A tryptophan, set among lysines and small polar side chains in a β-sheet, marks this site on Vibrio RstB1.

Target: MSVITPEELKKAAGLPEHANFHGWLIHSPENDDFLLKYKEKGIVISKTWCGLPDQAIRFNRFVRALKVIELLELHNQAIIVAAFDLGRQIIVLAPNDFRERMSLPSSNPFRAHAILN

Starting minibinder: HSKLLMYNFVEETNGDTLLIEQYENGNLVFTIRSKKGVDPLILDTKKGHPSERQLEDVRKFLQRFVSPENAELLMEVVYDFVEEIKKQ

Predicted structure:
Amino acid sequence: MSVITPEELKKAAGLPEHANFHGWLIHSPENDDFLLKYKEKGIVISKTWCGLPDQAIRFNRFVRALKVIELLELHNQAIIVAAFDLGRQIIVLAPNDFRERMSLPSSNPFRAHAILN
Amino acid sequence: HSKLLMYNFVEETNGDTLLIEQYENGNLVFTIRSKKGVDPLILDTKKGHPSERQLEDVRKFLQRFVSPENAELLMEVVYDFVEEIKKQ
């Protein structure tokens, strides 16, 4: 299955031309937080989560984020989202939602997060 | 109720789970989720990072439930979490 590119997703979501791709993030929809850091050492697996997408791990390529989901066994807990930086906020978009919705009249399928000091 | 800012789940292959939570009011909360009836350890760090004494309290709390060797592994996670707090 091919992955929608960040540019295709930006266009499908109607984001302005100045929105810059920030990276792929690992998102927990239930908790509305993002993976910040992970560590495997010996028998210990550690995962740090935060509510601000600008502090989360950024992946340049979707497959790298997918490998982390596989490593941490997050298939049922997390999804990979594309983040776009609009200056005063970061907008995150779930690619599977947009793939299906590109053939239908849309509601707003993305979430905006403010970048705060 | 204070807002949760950041949290860490630590899992061991034997099922023991440590949860570390940072709240906006400055509380750091440490919970052993695999042990029945264990009250969480709460550090009041207010506007600052945990002190060396507070970190020693965390080490002693962990040592009640895991081996000294495993407590040191978990303390590495605790130190990493504190470093993330410092970056905020």
């Amino acid at each position: 299955m091919s992955v929608i590119t960040p540019e295709e997703l930006k266009k499908a979501a109607g984001l302005p031309e100045h929105a810059n791709f920030h990276g792929w993030l690992i998102h927990s929809p239930e908790n509305d937080d993002f993976l910040l850091k992970y560590k495997e050492k010996g028998i210990v697996i550690s995962k740090t989560w935060c509510g601000l997408p600008d502090q989360a791990i950024r992946f340049n390529r979707f497959v790298r984020a997918l490998k982390v989901i596989e490593l941490l066994e997050l298939h049922n807990q997390a999804i990979i989202v594309a983040a776009f930086d609009l200056g005063r906020q970061i907008i995150v978009l779930a690619p599977n939602d947009f793939r299906e919705r590109m053939s239908l009249p849309s509601s707003n399928p993305f979430r905006a997060h403010a970048i705060l000091n | 109720h204070s807002k949760l800012l950041m949290y860490n789940f630590v899992e061991e292959t034997n099922g023991d789970t440590l949860l570390i939570e940072q709240y906006e009011n400055g509380n750091l909360v440490f919970t052993i989720r695999s042990k029945k009836g264990v009250d969480p350890l709460i550090l009041d760090t207010k506007k600052g990072h945990p002190s060396e004494r507070q970190l020693e309290d965390v080490r002693k709390f962990l040592q009640r439930f895991v081996s000294p060797e495993n407590a040191e592994l978990l303390m590495e996670v605790v130190y990493d979490f504190v470093e993330e707090i410092k970056k905020q």

The binder's first strand pairs with target residues Ile43 to Trp49, while its second helix lies across the sheet. All structures and outcomes here are computed, with no experiment behind them. Changes are made to the current lead, initially the starting minibinder.

## Trial 1

How should Y7S rank against the current lead?

Prediction: About level, so the lead stays. Binder Tyr7 hydrogen-bonds to target Asn31 and Asp33 and rests against Trp49. Serine keeps only the backbone bond to Trp49, suggesting that the ring is dispensable.

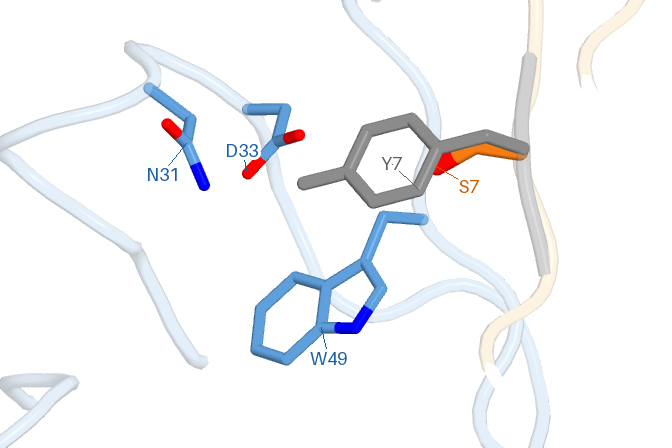
Y7S beside target Asn31, Asp33 and Trp49, with the old side chain gray, the new orange and target residues blue. Here and below, any dashes link polar atoms that lie close in one sampled model; the text counts only contacts that most of the models share.

## Trial 2

Would E84W be expected to bind more weakly or more strongly?

Prediction: Far more weakly. Binder Glu84, on the helix, touches target Leu36 and forms a salt bridge with Lys37. Tryptophan trades that charge for bulk, and no reliable complex emerges.

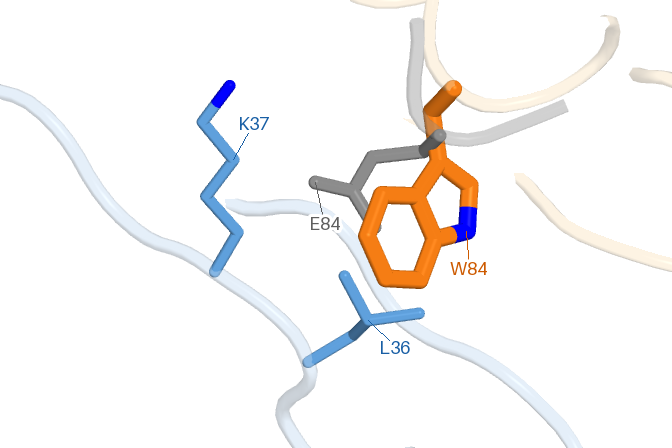
E84W beside target Leu36 and Lys37.

## Trial 3

Tighter or looser modelled binding after L5E and D80L?

Prediction: Much looser, with uncertain docking. Binder Leu5 only grazes the target, whereas Asp80 pairs with target Lys39. Losing that salt bridge may matter, but neither change is tested alone.

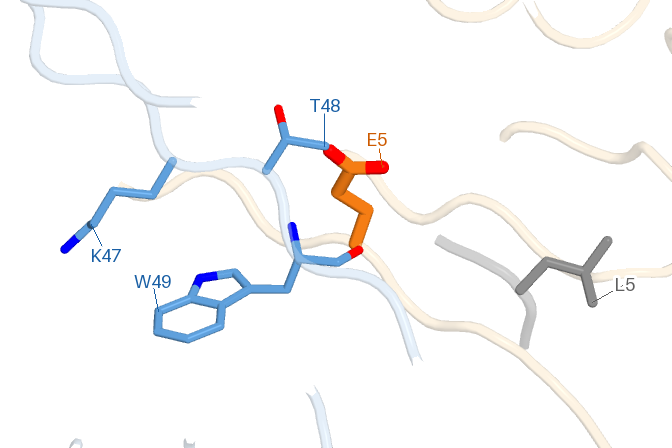
L5E overlaid on the earlier pose, near target Lys47, Thr48 and Trp49.

## Trial 4

Does E11N strengthen or weaken the predicted complex?

Prediction: It weakens it greatly, leaving no dependable pose. Binder Glu11 bonds to the backbone of target Ile45 and pairs with Lys47. Neutral asparagine cannot supply that charge attraction.

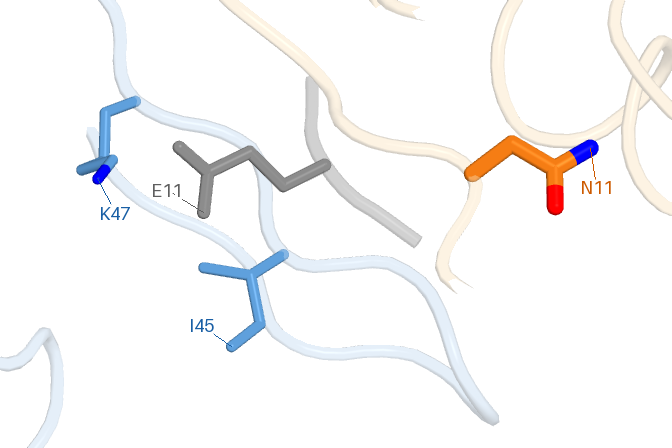
E11N overlaid on the earlier pose, near target Ile45 and Lys47.

## Trial 5

Is M6L with N8Q computed to be stronger, weaker or unchanged?

Prediction: Far weaker, without a credible placement. Binder Met6 touches target Thr48, while binder Asn8 hydrogen-bonds to Ser46, Thr48 and the Lys47 backbone. The longer glutamine may overshoot these partners.

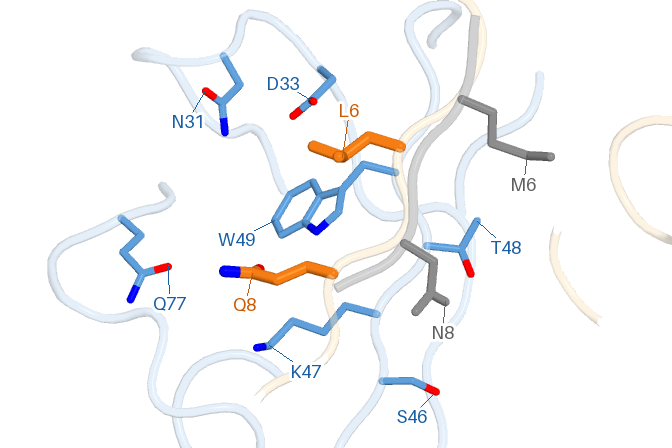
M6L and N8Q near target Ser46, Lys47 and Thr48.

## Trial 6

Where should D80P with E84D rank against the current lead?

Prediction: Below it, with an uncertain pose. The original acids pair with target Lys39 and Lys37. Proline removes one charge and may distort the helix, while aspartate shortens the other's reach.

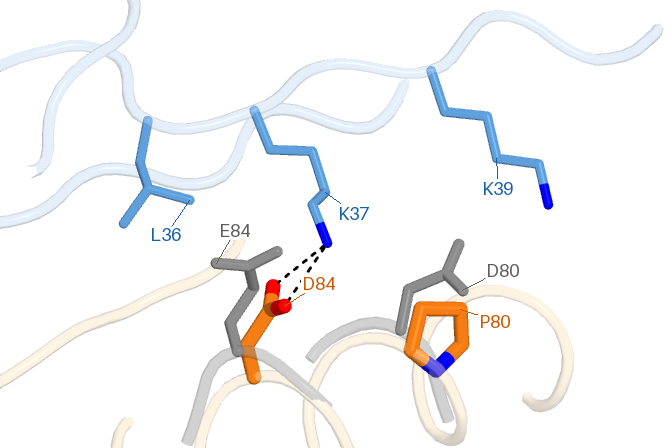
D80P and E84D near target Leu36, Lys37 and Lys39.

## Trial 7

Would E11K with E84Q be expected to bind more weakly or more strongly?

Prediction: Far more weakly, and no clear arrangement emerges. The acids facing target Lys47 and Lys37 both disappear, and the new lysine may repel Lys47.

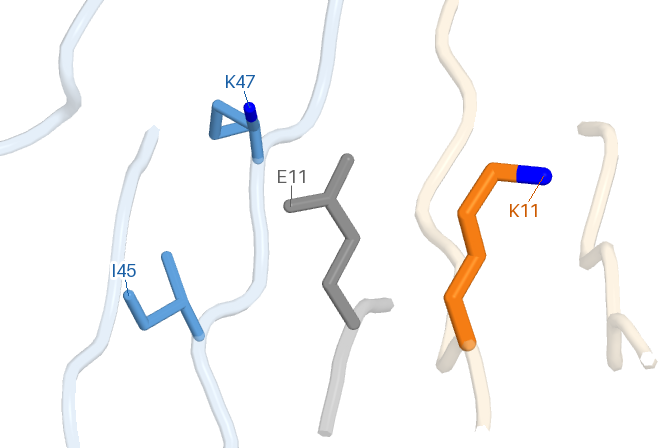
E11K overlaid on the earlier pose, near target Ile45 and Lys47.

## Trial 8

Tighter or looser modelled binding after Y7F and V77D?

Prediction: Much looser, with no trustworthy pose. Phenylalanine lacks the tyrosine hydroxyl, but so does the tolerated serine. Suspicion therefore falls on placing a charge where binder Val77 rests against target Ser46.

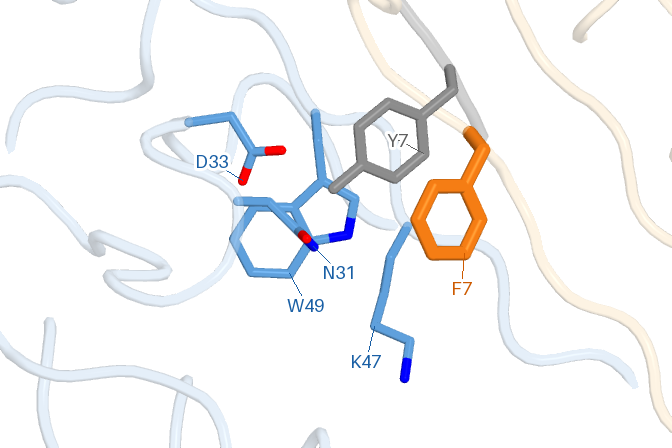
Y7F overlaid on the earlier pose, near target Asn31, Asp33 and Trp49.

## Trial 9

Do Y7S and E12L strengthen or weaken the predicted complex?

Prediction: They strengthen it greatly, and this becomes the current lead. Binder Glu12 hardly reaches target Ile43 and Val44, whereas leucine nestles against both. Binder Leu5 also gains a backbone bond to target Gly51. Since Y7S alone is neutral, E12L earns the credit, probably for covering a hydrophobic patch.

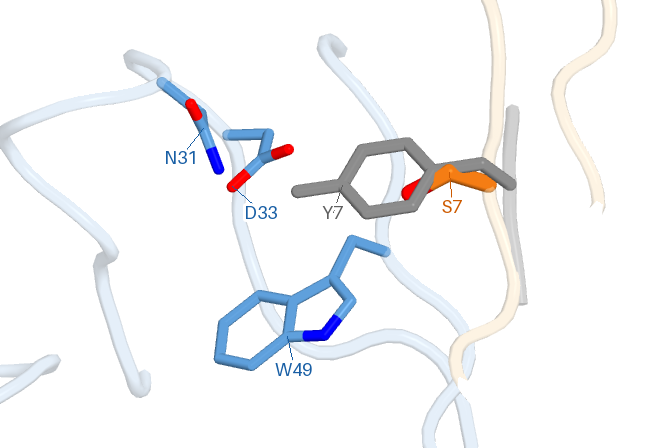
Y7S beside target Asn31, Asp33 and Trp49.

## Trial 10

Is L12G with L73A computed to be stronger, weaker or unchanged?

Prediction: Far weaker. Both binder leucines, one from the strand and one from the helix, cover target Ile43 and Val44. Alanine retains contact but glycine scarcely does, and it may also loosen the strand.

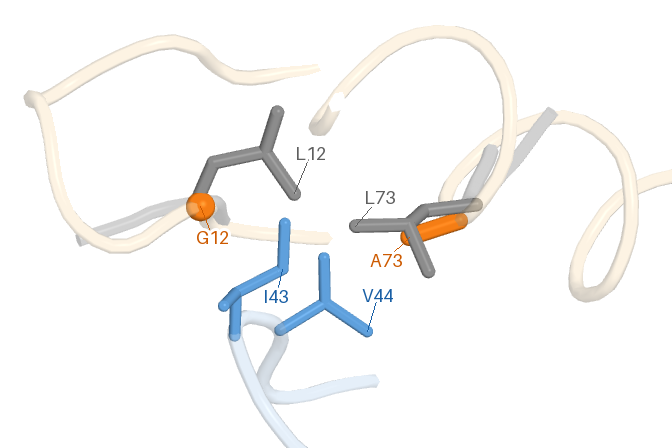
L12G and L73A beside target Ile43 and Val44.

## Trial 11

How should N8H with E11D rank against the current lead?

Prediction: Far below it, with docking unresolved. Histidine may fit poorly where binder Asn8 bonds to target Ser46 and Thr48. Aspartate, a poor strand former, could disturb pairing with target Ile45.

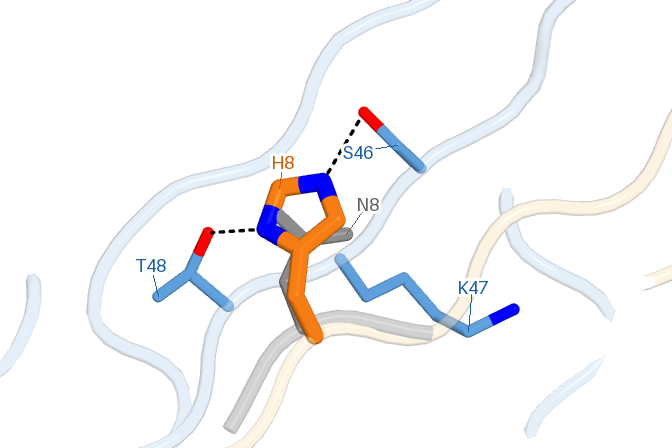
N8H beside target Ser46, Lys47 and Thr48.

## Trial 12

Would F81E with E84G be expected to bind more weakly or more strongly?

Prediction: More weakly. Binder Glu81 takes over the salt bridge to target Lys37 and hydrogen-bonds to Thr48. This apparently cannot replace the ring against Thr48 and binder Glu84's contact with target Leu36.

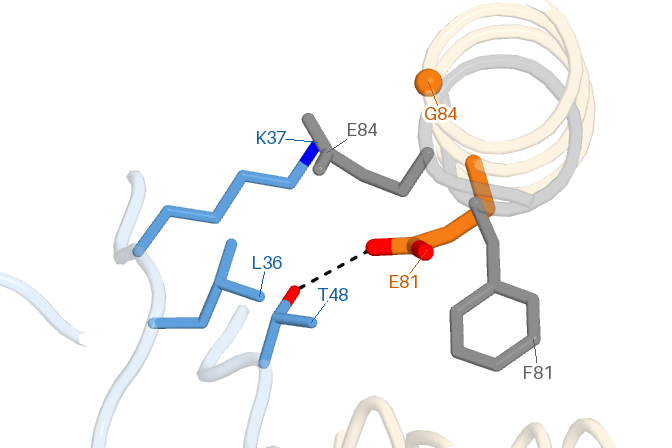
F81E and E84G near target Leu36, Lys37 and Thr48.

## Trial 13

Tighter or looser modelled binding after L73M and F81G?

Prediction: Looser. Methionine keeps contact with target Ile43 but loses Val44, while glycine gives up target Thr48 and may destabilize the helix. Either change could contribute.

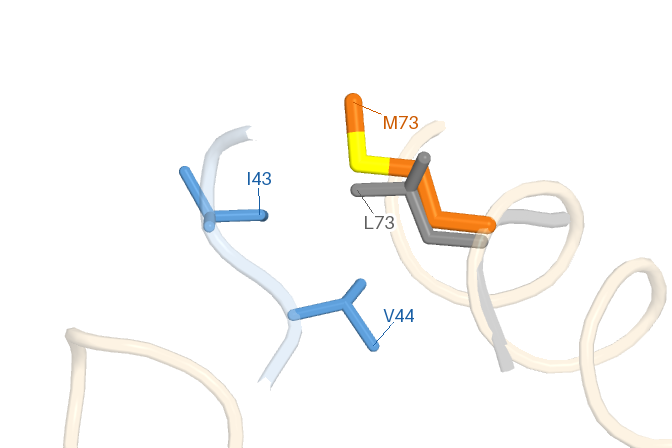
L73M beside target Ile43 and Val44.

## Trial 14

Do S7N and E84A strengthen or weaken the predicted complex?

Prediction: They weaken it. Asparagine adds contact with target Trp49, but alanine releases Leu36 and Lys37. Binder Asp80 picks up that lysine, seemingly without making up the loss.

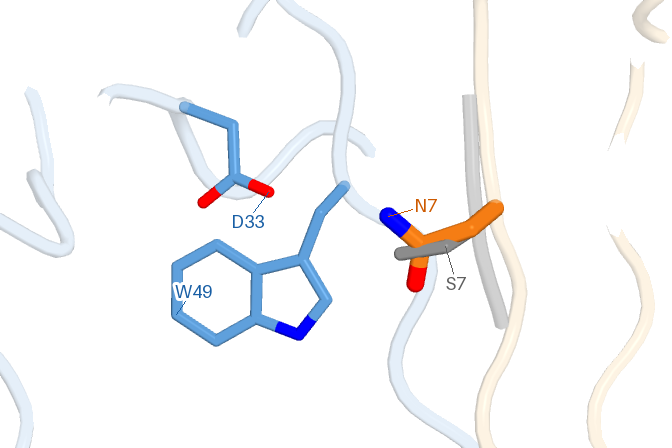
S7N beside target Asp33 and Trp49.

## Trial 15

Is E11Y computed to be stronger, weaker or unchanged?

Prediction: Far weaker. Tyrosine keeps the backbone bond to target Ile45 and adds packing there, so the contacts do not explain the drop.

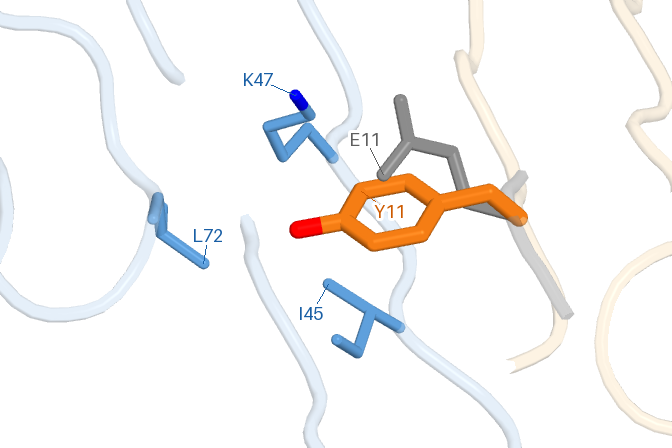
E11Y near target Ile45, Lys47 and Leu72.

## Trial 16

Where should M6L with E11N rank against the current lead?

Prediction: Above it, and both changes carry forward. Binder Leu6 reaches target Cys50 as well as Thr48, and binder Asn11 hydrogen-bonds to target Lys47. The binder's Leu5 backbone bond and Phe81 packing are lost.

Neither change can take sole credit. E11N may be acceptable here, unlike in trial 4, because Glu11's salt bridge is already absent from the lead it modifies.

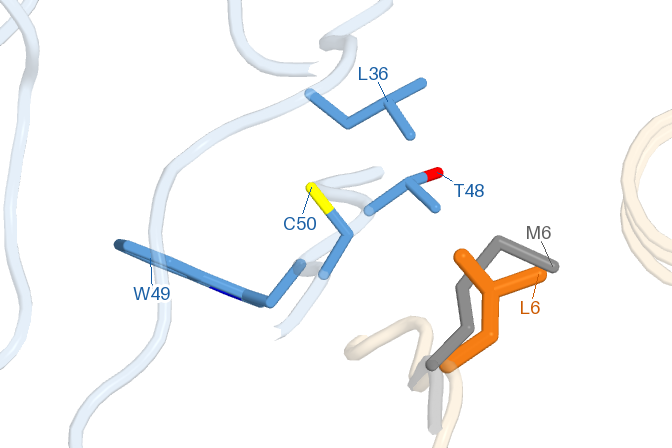
M6L near target Leu36, Thr48 and Cys50.

## Trial 17

Would S7W be expected to bind more weakly or more strongly?

Prediction: Far more weakly. Tryptophan adds a hydrogen bond to target Asp33 and lies against Trp49 and Cys50. These gains leave the result unexplained, especially as tyrosine is tolerated here in the starting design.

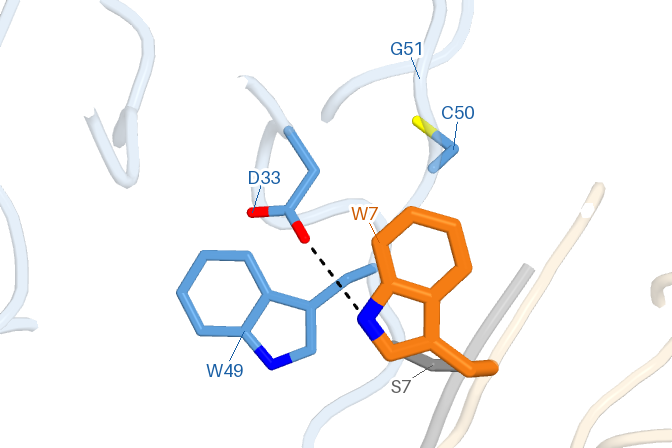
S7W near target Asp33, Trp49 and Cys50.

## Trial 18

Tighter or looser modelled binding after V10T?

Prediction: Tighter, and the change is kept. Binder Val10 merely brushes the target strand. Threonine has a similar branched shape, but it settles against target Ser46 and hydrogen-bonds to it, plausibly explaining the gain. Binder Asn8 also regains its bond to the target Lys47 backbone.

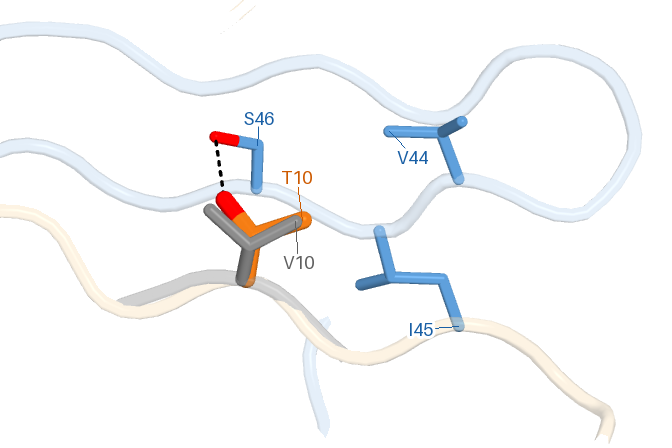
V10T beside target Val44, Ile45 and Ser46.

## What this target wants

The best design carries M6L, Y7S, V10T, E11N and E12L, and is predicted to bind far better than the start.

Final sequence: HSKLLLSNFTNLTNGDTLLIEQYENGNLVFTIRSKKGVDPLILDTKKGHPSERQLEDVRKFLQRFVSPENAELLMEVVYDFVEEIKKQ

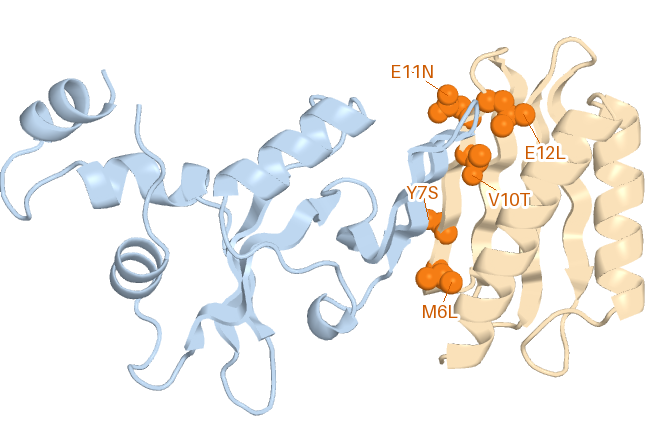
The final complex, with the target pale blue, the binder pale orange and the changed side chains as orange spheres.

The predictions favor a binder strand whose positions 7, 9, 11 and 13 bond to the backbone of target Trp49, Lys47, Ile45 and Ile43. The side chains between them match the surface they face. Binder Leu12, the clearest gain, joins Leu73 over hydrophobic target Ile43 and Val44. Compact, polar Asn8 and Thr10 on the binder serve the hydroxyls of target Ser46 and Thr48, while binder Leu6 covers target Thr48 and Cys50.

On the binder helix, they favor acids at 80 and 84 facing target Lys39 and Lys37, and phenylalanine at 81 against target Thr48.

They disfavor tryptophan at binder positions 7 and 84 and tyrosine at 11, even where contacts increase. Paired changes also caution, less decisively, against enlarging binder Asn8, putting a charge at 77, or introducing glycine or proline into the contacting strand and helix.